User: The target is a bacterial transposase, possibly just one domain of it: MLIEDYFQQVQMLLASSAIVKIFNLDCDRRGMYEGFIRGKIDFPDNSFLYFREFVYTEISIDRKMYSYQYMNSQKDLIFRYDNTEHHRKLNLPTFPHHKHDGSEDNVIKSDAPFLAEVLNEVKKILG

The starting antibody Fv, numbered sequentially along each chain: VH: QVQLVQSGAEVKKPGASVKVSCKAFGYTFTDYLIHWVRQAPGQGLEWVGWIFPNNGMANYAQKFQGRVTMTRDTSISTAYMELSRLRSDDTAVYYCARFSLKRQHFDIWGQGTMVTVSS VL: DIQMTQSPSSVSASVGDRVTIACRASESVLTYLNWYQQRPGKAPQLLIYAAKYLESGVPSRFSGSGSGTDFTLTINSLQPEDFATYYCQQHDDFKATFGGGTKLEIK

The two are predicted to dock like this:
């Protein structure tokens, strides 16, 4: 798909999500099928999700680099999904995909969720 | 051995252009961003921009937008930075550097190319 | 564009001292911040990535801390080989913005 269509899908996902109080997106087209997107999403309990993606969209939604970071109102980490190669020594079966669960130091396997799935996880936490 | 080798020093007059080359060895050239970073004598590091050799896409610092062009030739694993309408405050060492998207930092730097702009 | 402010611009210290260098971003960059060491006449070398993690081969006397807008590089028990200029660098916006640098001079 065109990168601008992907950006529109992300915007529509956030605009239609009942748990999203407010969001800000910074979309940066670098070509017909590639670009960067950053977003901050505020939830009703003043928790927030920050995410960024370097994405290629020609054949599939290929996130060369991604991070989804969910924090409480005190800015404490609740979770982060990312695909950096900093944790190779852990030998995770999902490498390079991993999750920081509850703290920076608790690094576990990840199913490499997309934004919609991450929002569903936040919804479960919000109750 | 992974390395970046840059073209030699250049002396230019104000109003001219310069094109610096950066040849990659020992790795898959199209898998990494190549950034250009300059350093004026006695000054700090200043980011100029990057090119993604995979597709030739580039991103420039606002200060250089309209004066800089970054290109590459994948057949010889070489990146280029061209800076036009040179002025004396463009005098600097110009580095190319490989940025790993996977590790999110610079891991290999070229040796630098001194560009001197004087009348 | 995100601005990076680094302080102090220079510091003189003795071998064995503890030195602290500050870096401030104009907006939150979360932990997308690296520290580099540049020795005179050489290209920069990575010290710390993701705000706090030491690169392989970097001595444990170096440490990084911070997140969001405020970051610190600390050198415990300064050594003669630590004479260099230190730069922070953010990449949150898929660019590479450096701080102005801190020149460390050893008495």
């Amino acid at each position: 798909m065109l990168i601008e269509d992907y950006f529109q899908q992300v915007q529509m996902l956030l605009a239609s999500s009942a748990i999203v109080k407010i969001f800000n997106l910074d979309c940066d087209r670098r070509g017909m099928y590639e670009g960067f997107i950053r977003g901050k999403i505020d939830f009703p309990d003043n928790s927030f999700l920050y995410f960024r993606e370097f994405v290629y969209t020609e054949i599939s939604i290929d996130r060369k680099m991604y991070s989804y970071q969910y924090m409480n109102s005190q800015k404490d980490l609740i979770f982060r999904y990312d695909n950096t190669e900093h944790h190779r020594k852990l030998n995770l079966p999902t490498f390079p995909h991993h999750k920081h669960d509850g703290s920076e130091d608790n690094v576990i396997k990840s199913d490499a969720p997309f934004l919609a799935e991450v929002l569903n996880e936040v919804k479960k936490i919000l109750g | 051995q992974v390395q970046l080798v840059q073209s030699g020093a250049e002396v230019k007059k104000p109003g001219a252009s310069v094109k610096v080359s950066c040849k990659a060895f020992g790795y898959t050239f199209t898998d990494y961003l190549i950034h250009w970073v300059r350093q004026a004598p006695g000054q700090g590091l200043e980011w100029v921009g990057w090119i993604f050799p995979n597709n030739g896409m580039a991103n420039y610092a606002q200060k250089f937008q309209g004066r800089v062009t970054m290109t590459r030739d994948t057949s010889i694993s070489t990146a280029y930075m061209e800076l036009s309408r040179l002025r004396s405050d463009d005098t600097a060492v110009y580095y190319c550097a490989r940025f790993s998207l996977k590790r999110q930092h610079f891991d290999i730097w070229g040796q630098g190319t001194m560009v001197t702009v004087s009348s | 564009d995100i601005q990076m402010t680094q302080s102090p611009s220079s510091v003189s210290a003795s071998v064995g001292d503890r030195v602290t260098i500050a870096c401030r971003a104009s907006e939150s960059v979360l932990t997308y911040l690296n520290w580099y060491q540049q020795r005179p006449g050489k290209a920069p070398q990575l010290l710390i990535y993701a705000a706090k993690y030491l690169e392989s081969g970097v001595p444990s006397r170096f440490s990084g801390s911070g997140s969001g807008t405020d970051f610190t590089l600390t050198i415990n028990s300064l050594q003669p080989e630590d004479f260099a200029t230190y730069y922070c660098q953010q990449h949150d916006d898929f660019k590479a913005t450096f701080g102005g640098g801190t020149k460390l001079e050893i008495k």

Model: Every structure and every effect on binding here is computed rather than measured.

User: Light Asp92, in CDR-L3, forms a salt bridge with target Arg38 and hydrogen-bonds to Tyr50 and, through its backbone, Arg52. True or false: with tyrosine in place of Asp92, the antibody binds less well than the starting design.

Model: False; it is predicted to bind better, and this mutant becomes the running best. Tyrosine gives up the salt bridge and the Tyr50 contacts, keeps the backbone bond, and lies against target Arg38 and Arg52. An aromatic ring probably suits their flat guanidinium groups, though heavy-chain contacts also shift.

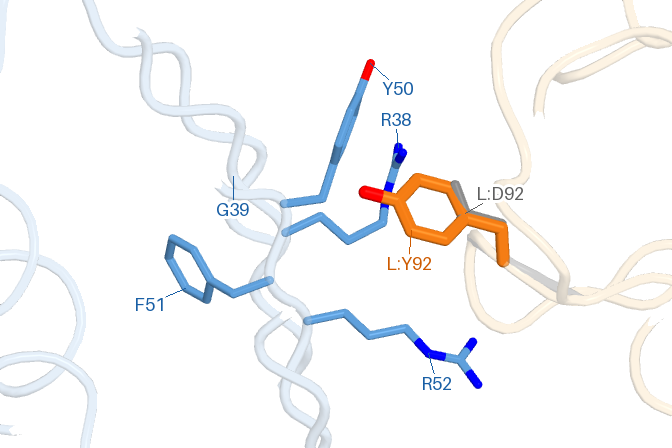
Tyrosine (orange) in place of light Asp92 (gray), with target residues in blue, including Arg38, Tyr50 and Arg52. Only one of the repeated predictions is pictured each time, with dashes for its possible hydrogen bonds; the text follows the consensus of the predictions, so the two can differ.

User: Light Phe94, in CDR-L3, nestles among target Phe36, Arg38, Arg52, Glu53, Phe54 and Met65. With tyrosine in its place, does the mutant bind less or more avidly than the running best?

Model: Far less avidly, by prediction. No reliable bound arrangement emerges. The added hydroxyl may lack room or a hydrogen-bonding partner in this pocket.

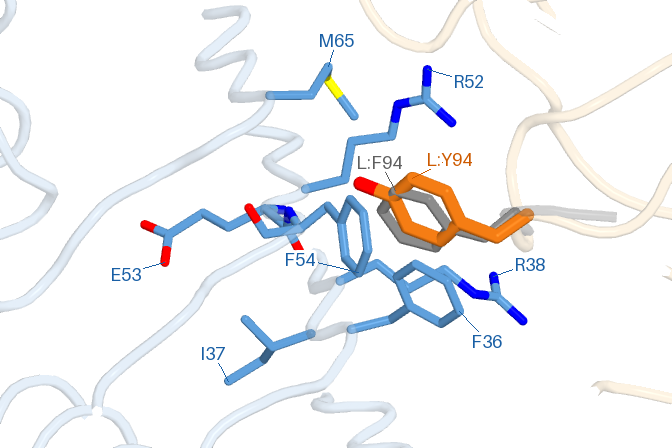
Tyrosine in place of light Phe94, among target Phe36, Arg52, Phe54 and Met65.

User: Heavy Met57, in CDR-H2, rests against target Arg30, Glu34 and Phe54. Does glutamate in place of Met57 make a better or a worse binder?

Model: A far worse one in the predictions, which cannot place the antibody with confidence. Glutamate would put a negative charge near target Glu34 and remove a nonpolar partner for Phe54, which may outweigh any attraction to Arg30.

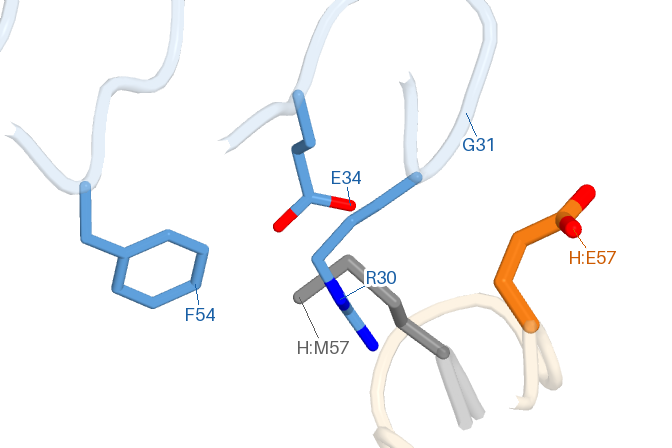
Glutamate in place of heavy Met57, near target Arg30, Glu34 and Phe54.

User: Heavy Asn54, in CDR-H2, only grazes target Tyr56. Is complex formation favored or disfavored by leucine in place of Asn54?

Model: Neither; predicted binding is about the same, so asparagine stays. Leucine finds no lasting contact with the target, which suggests that its hydrophobic surface has little to bury against here.

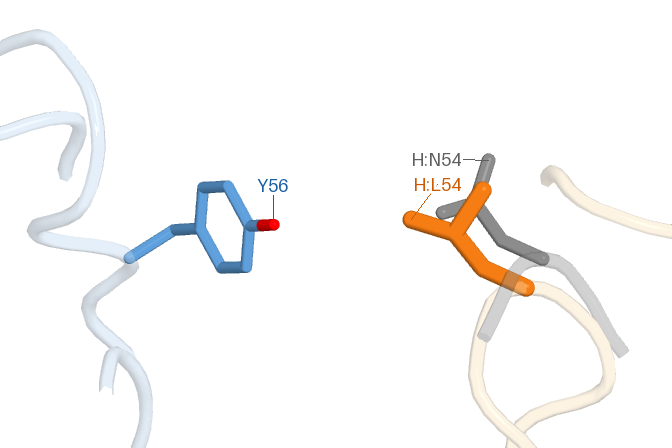
Leucine in place of heavy Asn54, near target Tyr56.

User: Light Tyr92 lies against target Arg38 and Arg52. Does leucine in place of Tyr92 make the antibody stickier?

Model: No, it is predicted to be less sticky. The backbone bond to target Arg52 survives, but the packing against the arginines goes, and heavy Leu101 loses touch with target Met65. Hydrophobic bulk alone seems a poor substitute for the flat ring.

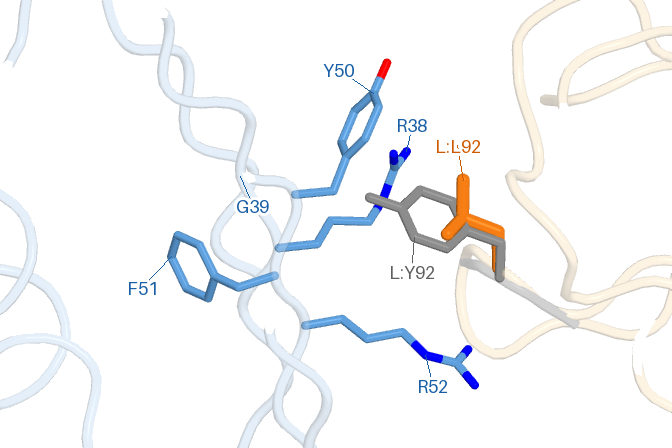
Leucine in place of light Tyr92, beside target Arg38, Tyr50 and Arg52.

User: Imagine the running best with only methionine in place of light Phe94, the ring that meets target Phe36, Phe54 and Met65. How would its affinity compare?

Model: Its predicted affinity is far lower, and there is no dependable model of the complex. Methionine is nonpolar too, but its flexible chain probably cannot fill the pocket as a rigid ring does.

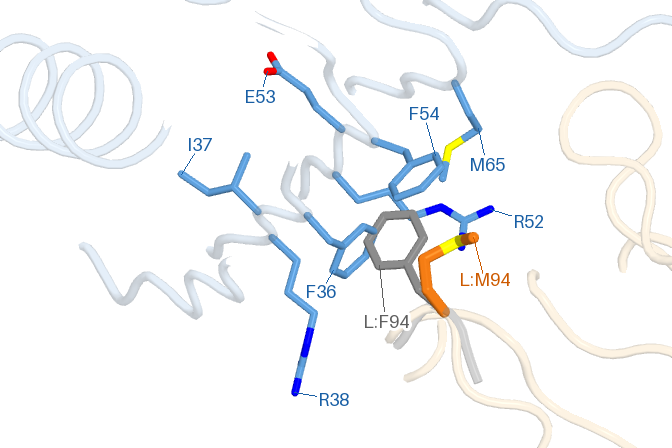
Methionine in place of light Phe94, among target Phe36, Arg52, Phe54 and Met65.

User: Light Tyr32, in CDR-L1, leans on target Arg52 and hydrogen-bonds to Ser67. True or false: with glutamine in place of Tyr32, the antibody no longer binds as well as the running best.

Model: True; it is expected to bind far less well. Its position on the target becomes uncertain. Glutamine can form hydrogen bonds, but presumably cannot replace the broad face that tyrosine offers target Arg52.

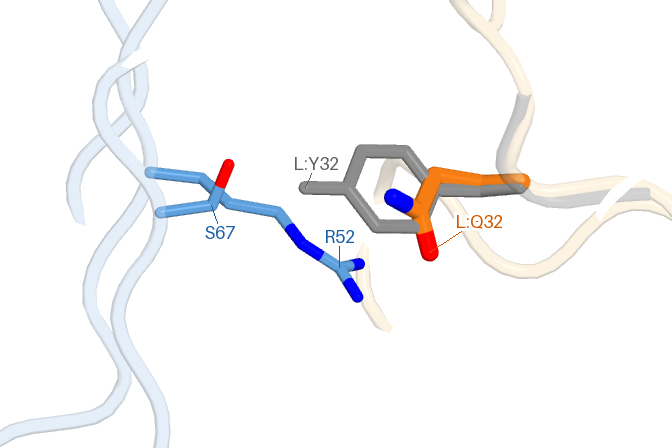
Glutamine in place of light Tyr32, overlaid on the earlier design's pose beside target Arg52 and Ser67.

User: With histidine in place of light Phe94, in the pocket lined by target Phe36, Arg52 and Phe54, does the mutant bind less or more avidly?

Model: Far less avidly in the predictions, with no trustworthy pose to inspect. Histidine is aromatic but smaller and more polar, so a ring alone is apparently not enough.

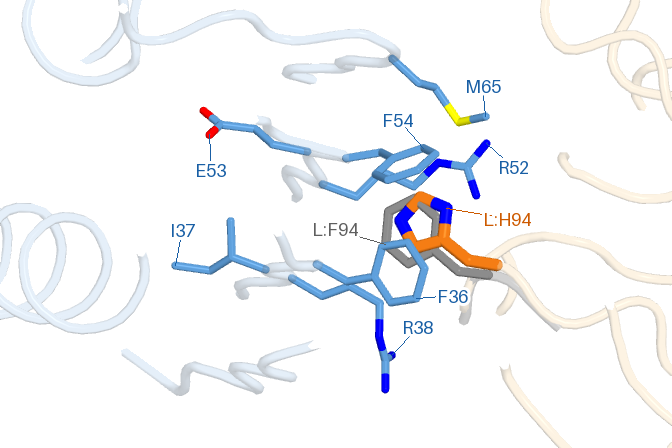
Histidine in place of light Phe94, overlaid on the earlier design's pose among target Phe36, Arg52 and Phe54.

User: Heavy Lys102, in CDR-H3, holds target Glu85 through packing, a salt bridge and a backbone-to-backbone hydrogen bond. Does asparagine in place of Lys102 make a better or a worse binder?

Model: A worse binder, as modelled. Asparagine keeps the packing and backbone bond, but trades the salt bridge for a hydrogen bond to target Glu85. Losing the charge pair may be the cost in this particular design.

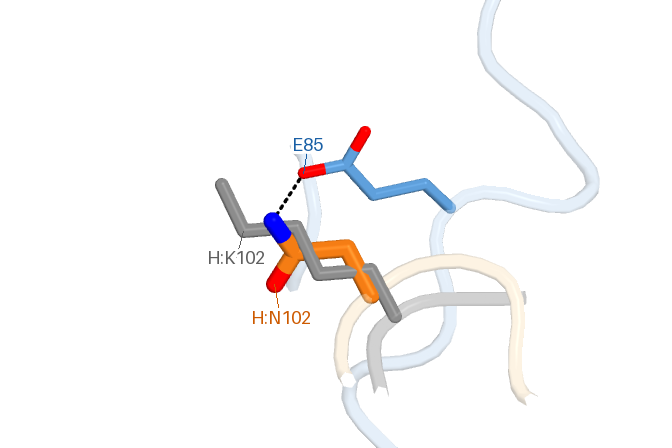
Asparagine in place of heavy Lys102, beside target Glu85.

User: Is complex formation favored or disfavored by alanine in place of light Phe94, whose ring reaches target Phe36, Phe54 and Met65?

Model: Strongly disfavored, according to the predictions, which settle on no convincing complex. A methyl group would probably leave most of the pocket empty.

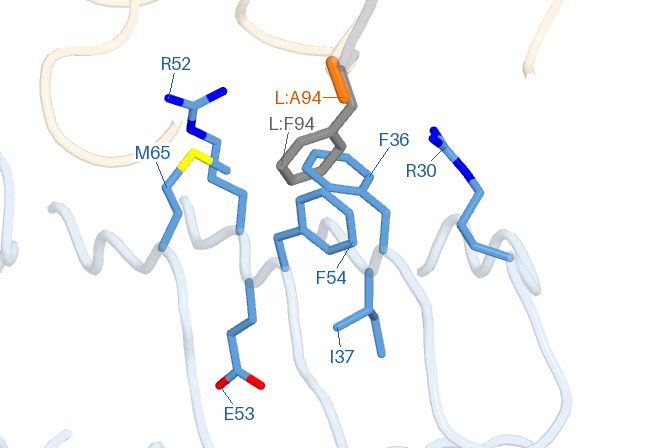
Alanine in place of light Phe94, among target Phe36, Arg52, Phe54 and Met65.

User: Does alanine in place of light Tyr32, the partner of target Arg52 and Ser67, make the antibody stickier?

Model: No, it is computed to be less sticky. Alanine only brushes target Arg52 and loses the bond to Ser67. As with glutamine, the likely cause is the missing ring and hydroxyl, though the contacts do not explain why alanine costs less.

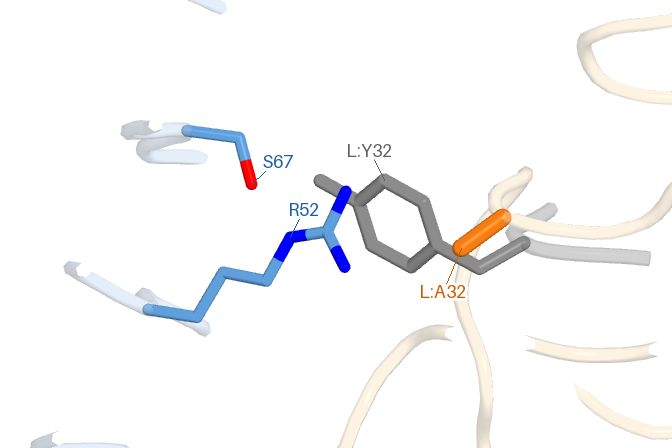
Alanine in place of light Tyr32, near target Arg52 and Ser67.

User: Heavy Asn55, in CDR-H2, hydrogen-bonds to target Glu34 and Tyr56. Imagine a mutant differing from the running best only by arginine in place of Asn55. How would its affinity compare?

Model: Its predicted affinity is higher, and the edit is carried forward with light Tyr92. Arginine forms salt bridges with target Glu34 and Glu58 and lies along Tyr56, so its reach and positive charge seem to suit this acidic patch. Nearby, heavy Trp50 and Phe52 gain contact with target Phe54, and heavy Asn54 bonds to target Tyr56, although light Glu27 loses a salt bridge to target Arg38.

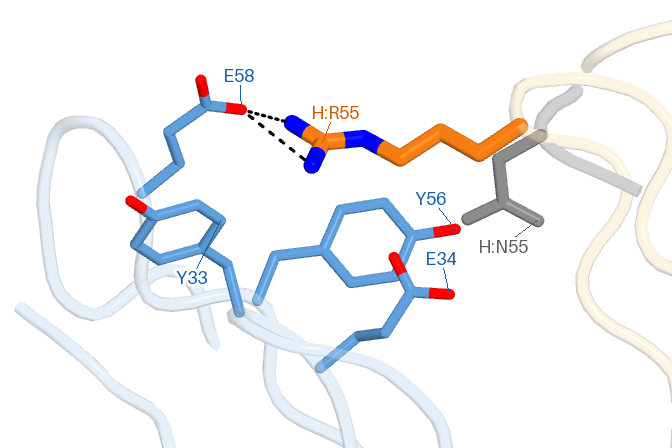
Arginine in place of heavy Asn55, near target Glu34, Tyr56 and Glu58.

User: Heavy Ala58, in CDR-H2, hydrogen-bonds through its backbone to target Arg30. True or false: with threonine in place of Ala58, the antibody no longer binds as well as the running best.

Model: False; it is predicted to bind better and becomes the running best. Threonine makes the same backbone bond and nothing new, so the contacts do not explain the gain. Its branched side chain might steady the local backbone.

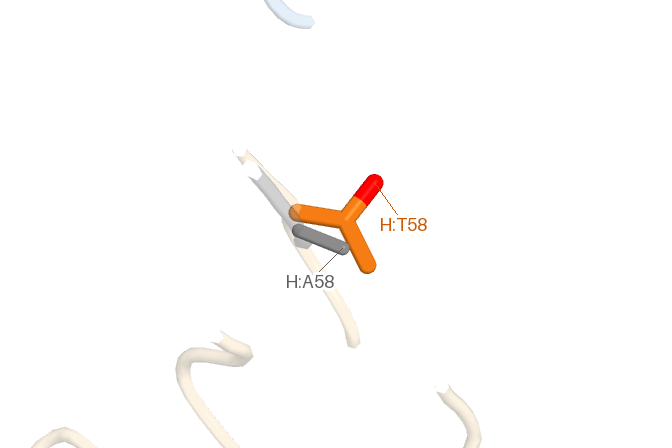
Threonine in place of heavy Ala58, with no target residue close enough to be drawn.

User: Heavy Leu101, in CDR-H3, sits against target Phe54 and Met65. With asparagine in place of Leu101, does the mutant bind less or more avidly?

Model: Less avidly, by prediction. Asparagine still touches target Met65 but loses Phe54. Heavy Met57 also parts from target Tyr56, and light Phe94 from target Arg38. A polar amide probably matches this greasy patch less well than leucine.

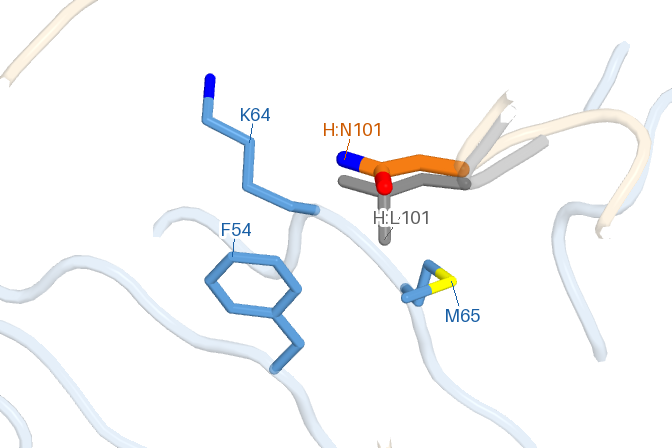
Asparagine in place of heavy Leu101, near target Phe54, Lys64 and Met65.

User: Light His91, in CDR-L3, makes a backbone hydrogen bond to target Arg52. Does asparagine in place of His91 make a better or a worse binder?

Model: A worse one, the predictions say. The backbone bond persists, so the contacts offer no explanation. The histidine ring may help support the shape of the loop.

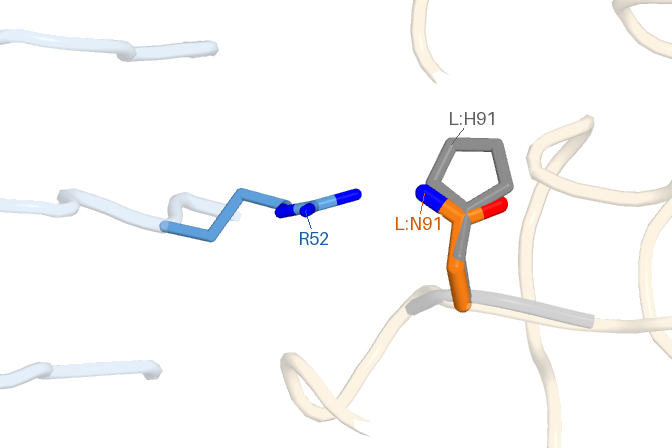
Asparagine in place of light His91, beside target Arg52.

User: Heavy Lys102 now hydrogen-bonds to the backbone of target Lys64, while keeping its packing and backbone bond with Glu85. Is complex formation favored or disfavored by serine in place of Lys102?

Model: Neither; computed binding is about the same, and lysine stays. Serine loses the Lys64 bond, keeps the Glu85 contacts and adds a hydrogen bond there, while heavy Arg103 gains a salt bridge to target Glu85. Asparagine makes similar contacts yet fares worse, perhaps because that edit removes a salt bridge that lysine no longer makes in this running best.

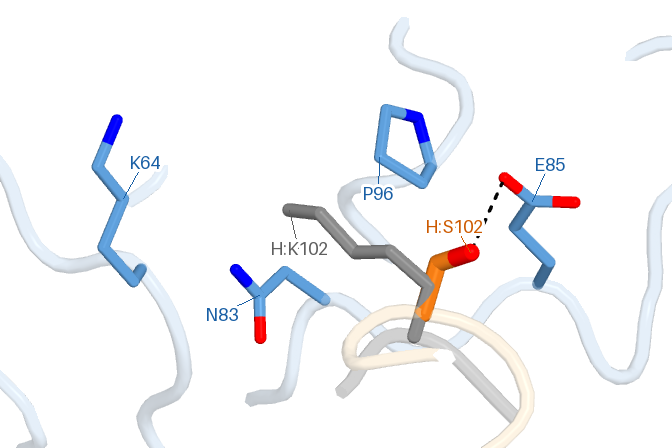
Serine in place of heavy Lys102, near target Lys64, Asn83, Glu85 and Pro96.

User: Which design comes out best overall?

Model: The one with tyrosine in place of light Asp92, arginine in place of heavy Asn55 and threonine in place of heavy Ala58. It is predicted to bind far better than the start, and its interface is modelled with confidence.

Its sequence: VH: QVQLVQSGAEVKKPGASVKVSCKAFGYTFTDYLIHWVRQAPGQGLEWVGWIFPNRGMTNYAQKFQGRVTMTRDTSISTAYMELSRLRSDDTAVYYCARFSLKRQHFDIWGQGTMVTVSS VL: DIQMTQSPSSVSASVGDRVTIACRASESVLTYLNWYQQRPGKAPQLLIYAAKYLESGVPSRFSGSGSGTDFTLTINSLQPEDFATYYCQQHYDFKATFGGGTKLEIK

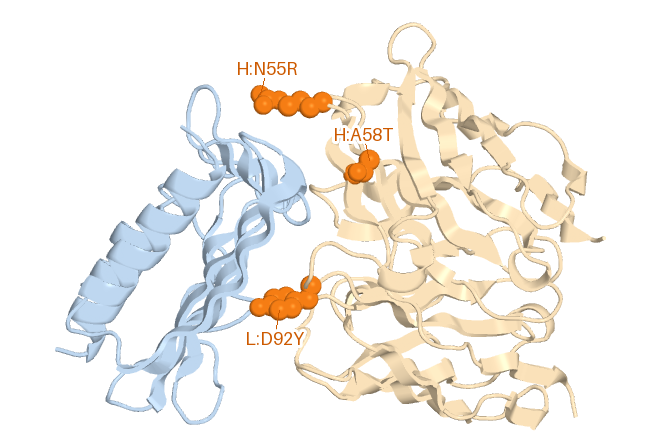
The whole final complex, with the target pale blue, the antibody pale orange and the side chains that differ from the start as orange spheres.

User: What does this target want from a binder?

Model: The predictions favor aromatic light-chain side chains around target Arg38 and Arg52. Light 94 calls for phenylalanine, with tyrosine, histidine, methionine and alanine all falling far short. Tyrosine is preferred at light 32 and 92, probably for its flat face against arginine.

On the heavy chain, they favor nonpolar Met57 and Leu101 against target Phe54, and Arg55 reaching along target Tyr56 to Glu58, the salt bridge that persists in the final model. Heavy Thr58 and light His91 are also preferred, though their backbone contacts do not show why. Heavy 54 tolerates leucine and heavy 102 serine, without predicted gain.

The predictions argue against removing the light-chain rings, placing a negative charge at heavy 57 beside target Glu34, making heavy 101 polar, or using asparagine at heavy 102 where it costs a salt bridge.